Tuning a minibinder against a bacterial DUF2281 protein

The target, a bacterial DUF2281 domain-containing protein or one domain of it: MSADQIIEDIKHLPREEQSRVVQFAVELARTRQATPERLAQIATEMLATTDASEKKRLEAELTSGFFGD

The starting design, a 90-residue minibinder: MDEKSKFKKLVSVLLLIFKIILKALIKNGFSERVIEQGKEIKKELKKVYELIEKGEPDEEIAKELLRLEESIDEFYDAVQAERVLKKLKQ

Folding the sequences together gives this model.
Amino acid sequence: MSADQIIEDIKHLPREEQSRVVQFAVELARTRQATPERLAQIATEMLATTDASEKKRLEAELTSGFFGD
Amino acid sequence: MDEKSKFKKLVSVLLLIFKIILKALIKNGFSERVIEQGKEIKKELKKVYELIEKGEPDEEIAKELLRLEESIDEFYDAVQAERVLKKLKQ
């Protein structure tokens, strides 16, 4: 079963059941997020570097870690 | 590094994180509610930085940071919930 099919099925659930799915998805996303320690490490490196290209790479890494991507 | 220096560094790191995350939330069209929640945490972090600059006791600074940790966790959850809801509406 593809993710697109699961999402389509969820859209047809009653609002209360959708809320339960959302809560589960939030809990799952938290397992993929970078730890607070990892985010702090990335930000610390950003403050220390003077290279604009490296800062941009680190900013993207921080954003991806925060969202769990 | 003494405790004041560690606290200033930690708060500076958190302020940078929130600057970056708020920019991403605005760019990706997150709700005013979630964006304001993040702005309030950033405002509180600036207040903690000011308390450190004023020489407030380390124990009080740590207490404020622990209180903010709960707010930060709630913010993370709110962001992820809104991401899921946006996907469900597509």

The site is mostly helical and largely nonpolar. The binder's first helix lies along target residues L39, A40, A43, M46, L47 and L62. Its third helix crosses target V22, A25, V26 and R30 and ends near I10 and K11. Both helices meet the target's F66 and F67, which precede its terminal D69.

Every structure here is a computed prediction, and every effect is judged from the modelled interface rather than measured. Each mutant is made from the working design, the best so far, and compared with it. Substitutions always refer to the binder.

What does D58N do in the third helix? Predicted binding is essentially unchanged. Neither the aspartate nor the asparagine makes lasting contact with the target, so the lost charge has no partner there to affect. The starting sequence remains the working design.

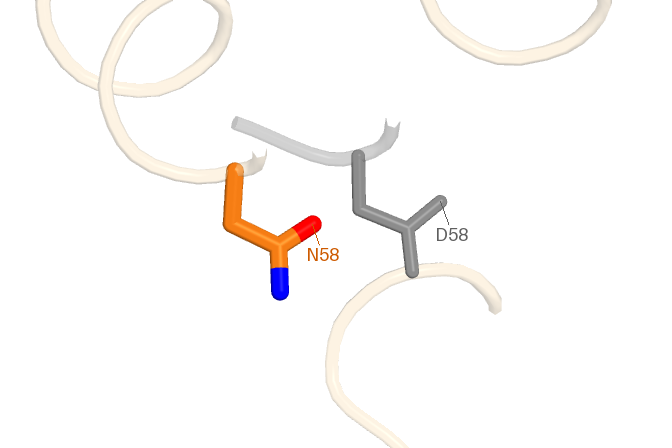
D58N, with no target residue near enough to draw; in the close-ups the old side chain is gray, the new one orange and target residues blue. Only one of the repeated predictions is pictured each time, with dashes for its possible hydrogen bonds; only those that persist from model to model count as bonds in the text.

How does the binder fare with E3M in the first helix and A81I in the third? The modelled interaction stays about as strong. Position 3 is out of contact either way. Binder A81 only grazes target V22 and V26, whereas the larger isoleucine rests against V26. That added nonpolar contact brings no evident gain, and neither substitution is kept.

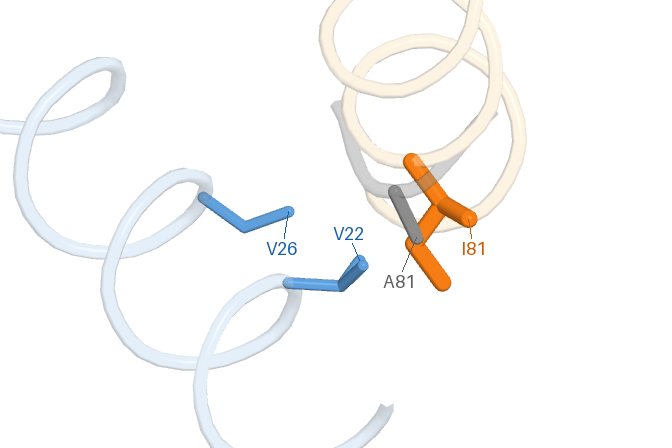
A81I beside target V22 and V26.

What follows from reversing a charge near the end of the third helix with K87E? This mutant is predicted to bind more tightly. The lysine skims target I7 and K11, and the glutamate skims only I7. Elsewhere, binder F30 gains contact with target F67, while binder F75 loses target F66. No new salt bridge explains the result, though removing a positive charge near target K11 may relieve repulsion. K87E enters the working design.

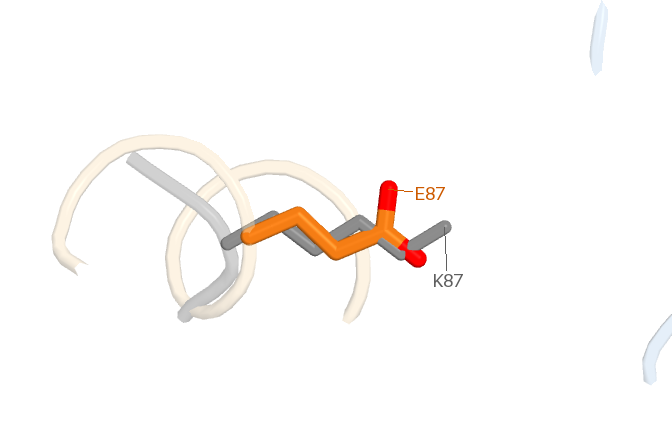
K87E, with no target residue close enough to be shown.

What happens when R83F in the third helix is paired with Q90R at the binder's tip? By the model, the mutant is far less likely to bind. Binder R83 lies against target F67, hydrogen-bonds to its backbone and forms a salt bridge with target D69, while binder Q90 has a backbone hydrogen bond with target K11. The mutant cannot be placed reliably, so its contacts are unknown. Phenylalanine can supply neither of arginine's polar bonds, and R90 would bring positive charge near K11. Either could contribute, and both are discarded.

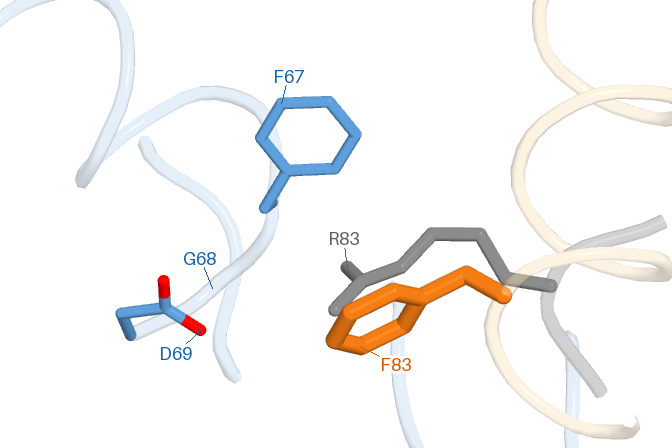
R83F with target F67, G68 and D69.

What is the effect of shortening two nonpolar side chains with L25V and V84A? The modelled interaction gets weaker. In the first helix, binder L25 sits against target F67, which valine only brushes. In the third, binder V84 covers target V22 and A25, and alanine retains just V22. Binder A24 and F30 also lose F67, and binder L16 loses target M46, although binder Y76 gains contacts with target A29 and Q33. Thinner nonpolar packing is a likely cause, but the two substitutions cannot be separated. Neither is kept.

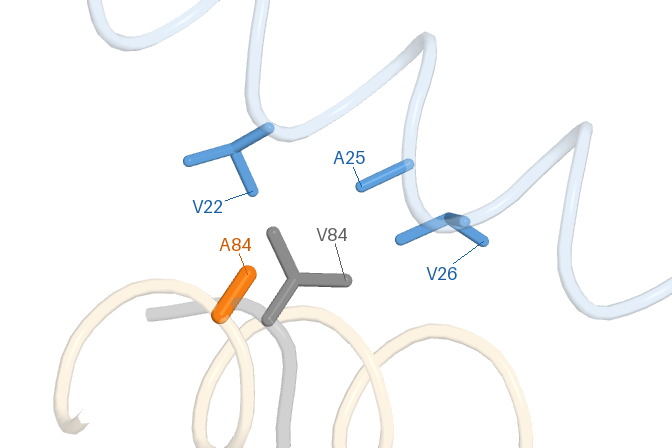
V84A against target V22, A25 and V26.

And I21V in the first helix, together with K89N near the binder's end? There is no appreciable change in predicted binding. Binder I21 touches target L62 and F66, and valine holds on to F66 alone. Binder K89 has only a glancing contact with target K11, which asparagine gives up. Position 21 apparently tolerates a slightly smaller side chain, but the working design stays as it is.

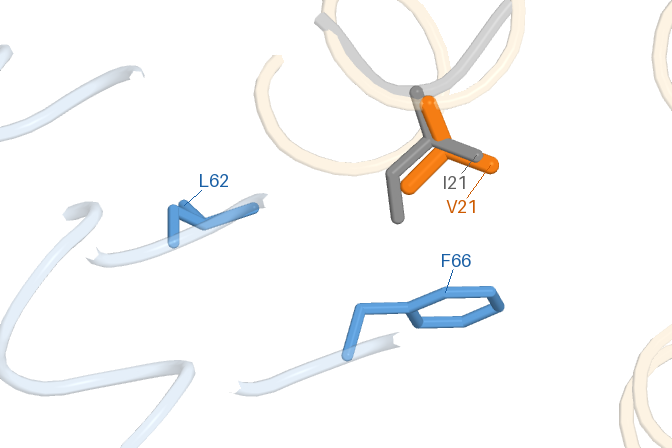
I21V next to target L62 and F66.

How do S12T and L16D, both in the first helix, affect the complex? The mutant is predicted to bind more weakly. Binder S12 just reaches target L47, while binder L16 nestles among target A43, M46 and L47. No dependable arrangement emerges for the mutant. Aspartate is costly to strip of water and would find no charged partner in this patch, making L16D the likelier cause, though it is not tested alone. Both are dropped.

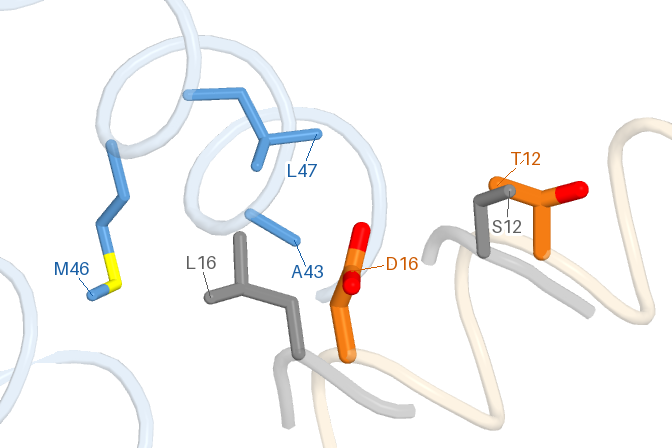
L16D and S12T near target A43, M46 and L47.

What about the conservative first-helix pair I21L and K23R? The modelled interaction is much the same. Leucine at 21, like valine, keeps target F66 and lets go of L62. Arginine at 23 preserves the lysine's salt bridge with target E59. A few contacts shift elsewhere, but each position retains its chemical character, which may be why little changes. The pair is not adopted.

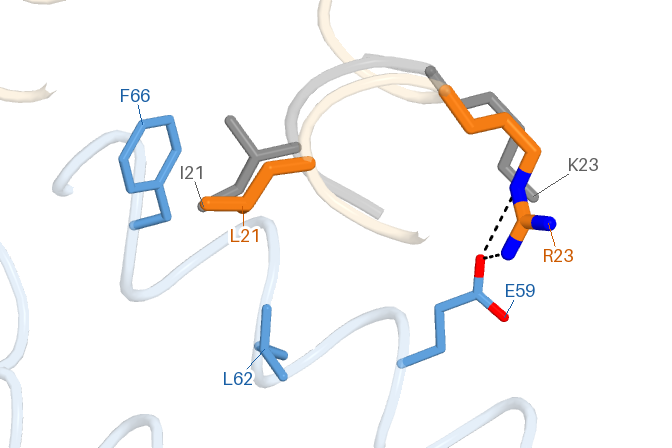
I21L and K23R with target E59, L62 and F66.

What comes of I21Y combined with D77Q in the third helix? Binding becomes less likely, by the model. Binder I21 occupies a spot against target L62 and F66, and binder D77 forms a salt bridge with target R30. The mutant's position on the target is too uncertain to read contacts from. Tyrosine may be too bulky for a place that accepts valine, isoleucine and leucine, and neutral glutamine cannot preserve the charge pair. Either could account for the result, and neither goes forward.

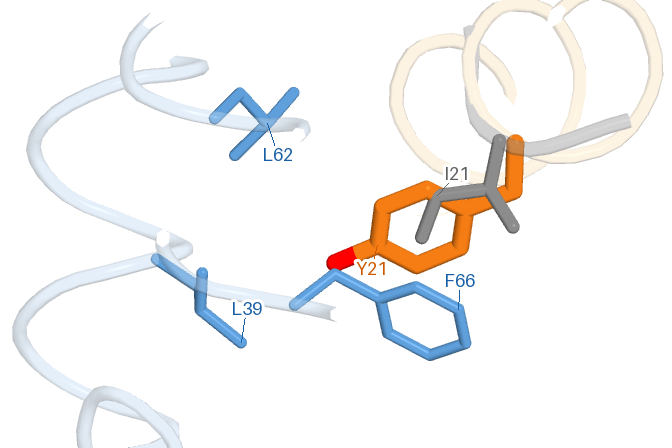
I21Y among target L39, L62 and F66.

How does the design respond to L16V and V84I? It is predicted to bind more weakly. Binder L16 spans target A43, M46 and L47, but valine reaches only L47. Isoleucine at 84 keeps the valine's contacts with target V22 and A25. Among other shifts, binder A24 and F30 lose target F67 while binder I21 gains it. Together with the aspartate mutant, this suggests that position 16 needs both nonpolar character and reach, although V84I may contribute. The working design retains L16 and V84.

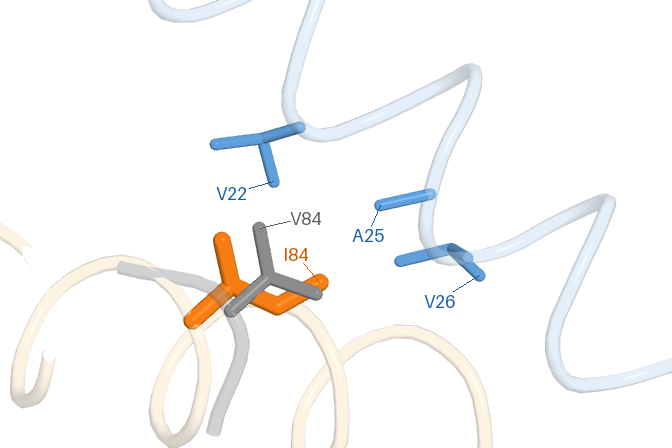
V84I facing target V22, A25 and V26.

What does K89R do on its own? Predicted binding holds level. The lysine's faint contact with target K11 disappears, and arginine finds no lasting replacement. As with asparagine, position 89 seems to matter little, and the substitution is left out.

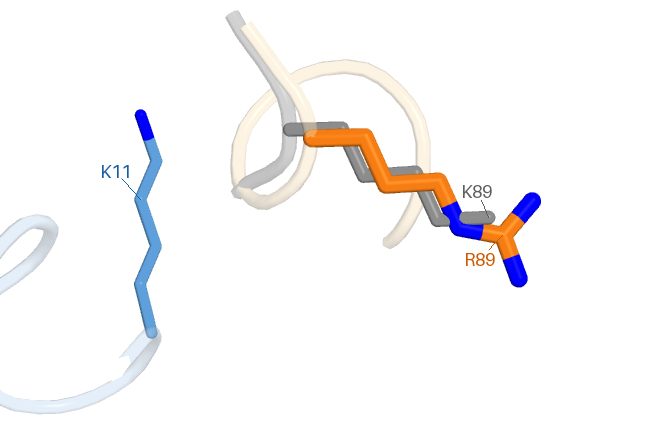
K89R near target K11.

What happens with L85N and L88D toward the end of the third helix? The modelled interaction gets much weaker. Binder L85 lightly touches target V22. Binder L88 rests on target I7 and I10 and has a backbone hydrogen bond with K11. The model finds no trustworthy placement for the mutant. Polar side chains probably suit this nonpolar surface poorly, and aspartate may also destabilize the helix. The share of each substitution is unknown, and both are rejected.

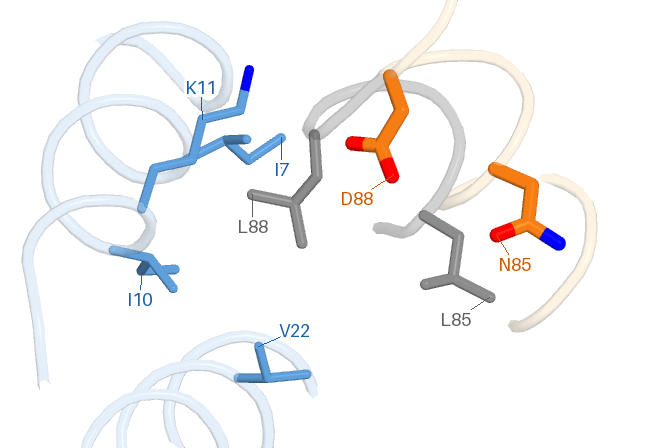
L88D and L85N with target I7, I10, K11 and V22.

What if I21V is paired with R83M? This mutant is less likely to bind, by the model. The original side chains connect binder I21 to target L62 and F66, and binder R83 to target F67 and D69, but the new contacts cannot be established with confidence. Because I21V was tolerated alongside K89N, suspicion falls on R83M. Methionine has length but, like phenylalanine, lacks arginine's charge and hydrogen-bond donors. Neither substitution is retained.

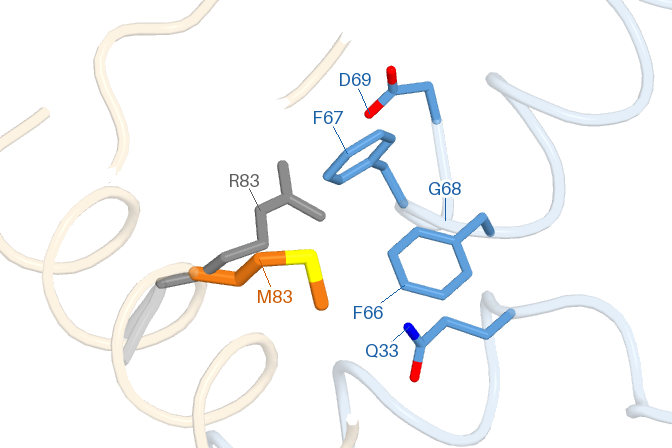
R83M with target Q33, F66, F67, G68 and D69.

How do V13A and N28R in the first helix turn out? The modelled interaction gets stronger. Alanine at 13 maintains the valine's contact with target A40. Binder N28 has no lasting partner, whereas arginine lies against target F67 and forms a salt bridge with target D69. Binder F75 also regains target F66. Arginine's long stem and charged tip plausibly suit an aromatic ring beside an acid, though V13A may help too. Both join K87E in the working design.

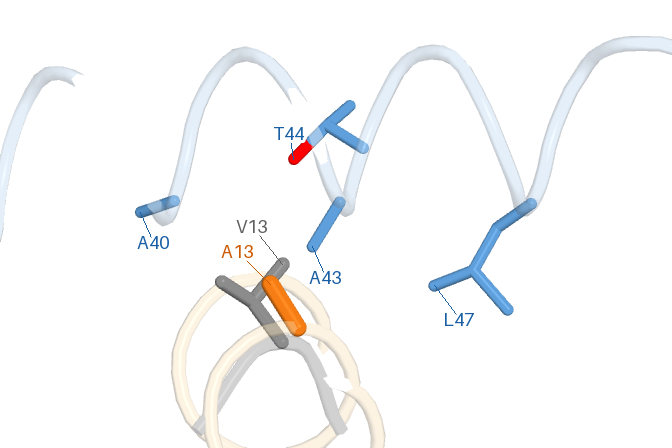
V13A with target A40, A43, T44 and L47.

What is the result of E69L and Y76Q in the third helix? The mutant is predicted to bind more tightly. Binder E69 is out of contact, and leucine there just brushes target P36. Binder Y76 leans on target R30, Q33 and F66. Glutamine keeps F66 and hydrogen-bonds to the backbone of target A34 and F66. Binder I72, A13 and D77 gain contact with target P36, A43 and V26 respectively, while binder K23 loses its salt bridge with target E59. The slimmer amide may let the helix settle closer while satisfying backbone groups, but the gain belongs to the pair. Both are carried forward.

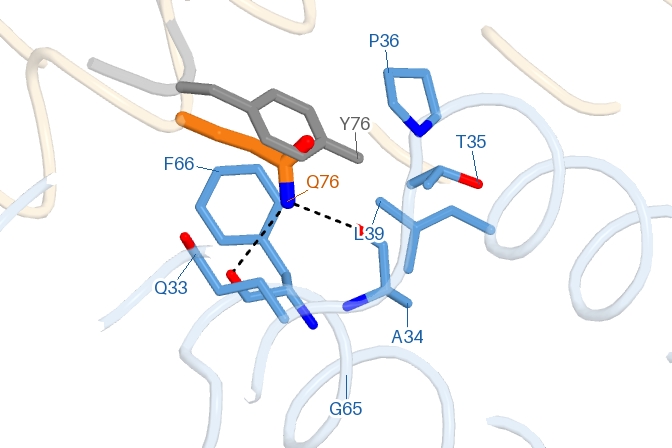
Y76Q surrounded by target Q33, A34, T35, P36, L39, G65 and F66.

What do L85Y and E87V do near the end of the same helix? By the model, binding becomes more likely. Tyrosine at 85 contacts target V22, as the leucine now does. Binder E87 only skirts target I7 and K11, whereas valine sits firmly against I7. A nonpolar side chain probably matches I7 better and, like glutamate, avoids placing positive charge near K11. The tyrosine's own contribution is unclear. Both substitutions are kept.

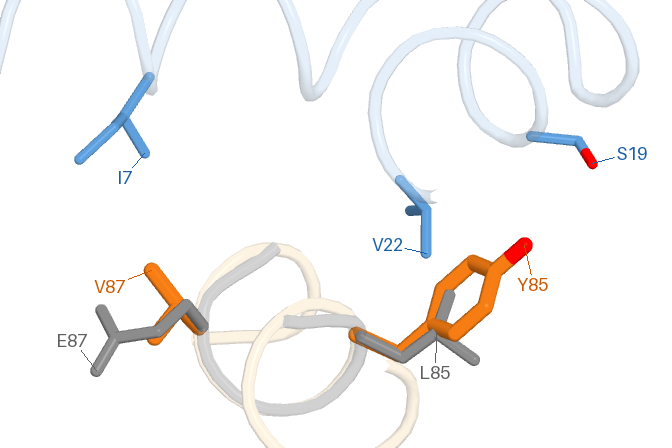
L85Y and E87V with target I7, S19 and V22.

That mutant is the best design overall. It carries V13A, N28R, E69L, Y76Q, L85Y and E87V, has a confidently modelled interface, and is predicted to bind far more tightly than the starting design.

Its sequence: MDEKSKFKKLVSALLLIFKIILKALIKRGFSERVIEQGKEIKKELKKVYELIEKGEPDEEIAKELLRLLESIDEFQDAVQAERVYKVLKQ

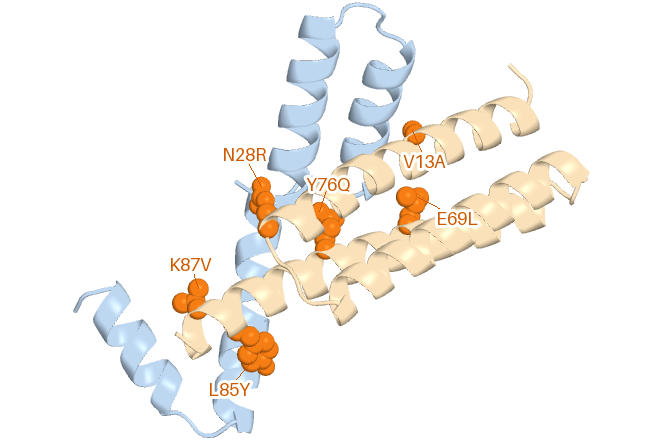
The final complex, with the target pale blue, the binder pale orange and the side chains that differ from the start as orange spheres.

The predictions favor a binder that surrounds target F66 and F67 with nonpolar side chains and adds well-placed polar bonds. Binder I21, F75 and V79 cover F66, while A24, L25 and F30 meet F67. Arginines at binder positions 28 and 83 lie against F67 and pair with target D69. Glutamines at 76 and 80 hydrogen-bond to the target backbone, and binder D77 pairs with target R30.

Along the first helix, the model prefers leucine at 16 for target A43, M46 and L47, supported by I17 and I20, with alanine sufficient at 13 and a medium aliphatic residue at 21. Along the third, it favors V84 and a large side chain such as Y85 against target V22, with V87 and L88 covering target I7 and I10.

The changes to avoid, each seen only in combination, are replacing binder R83 with a nonpolar residue, shortening 16, 25 or 84, putting acids or small polar groups at 16, 85 or 88, and adding aromatic bulk at 21 while removing the charge at 77. Lysine at 87 is also disfavored, whereas the substitutions tried at binder positions 3, 58 and 89 make little predicted difference.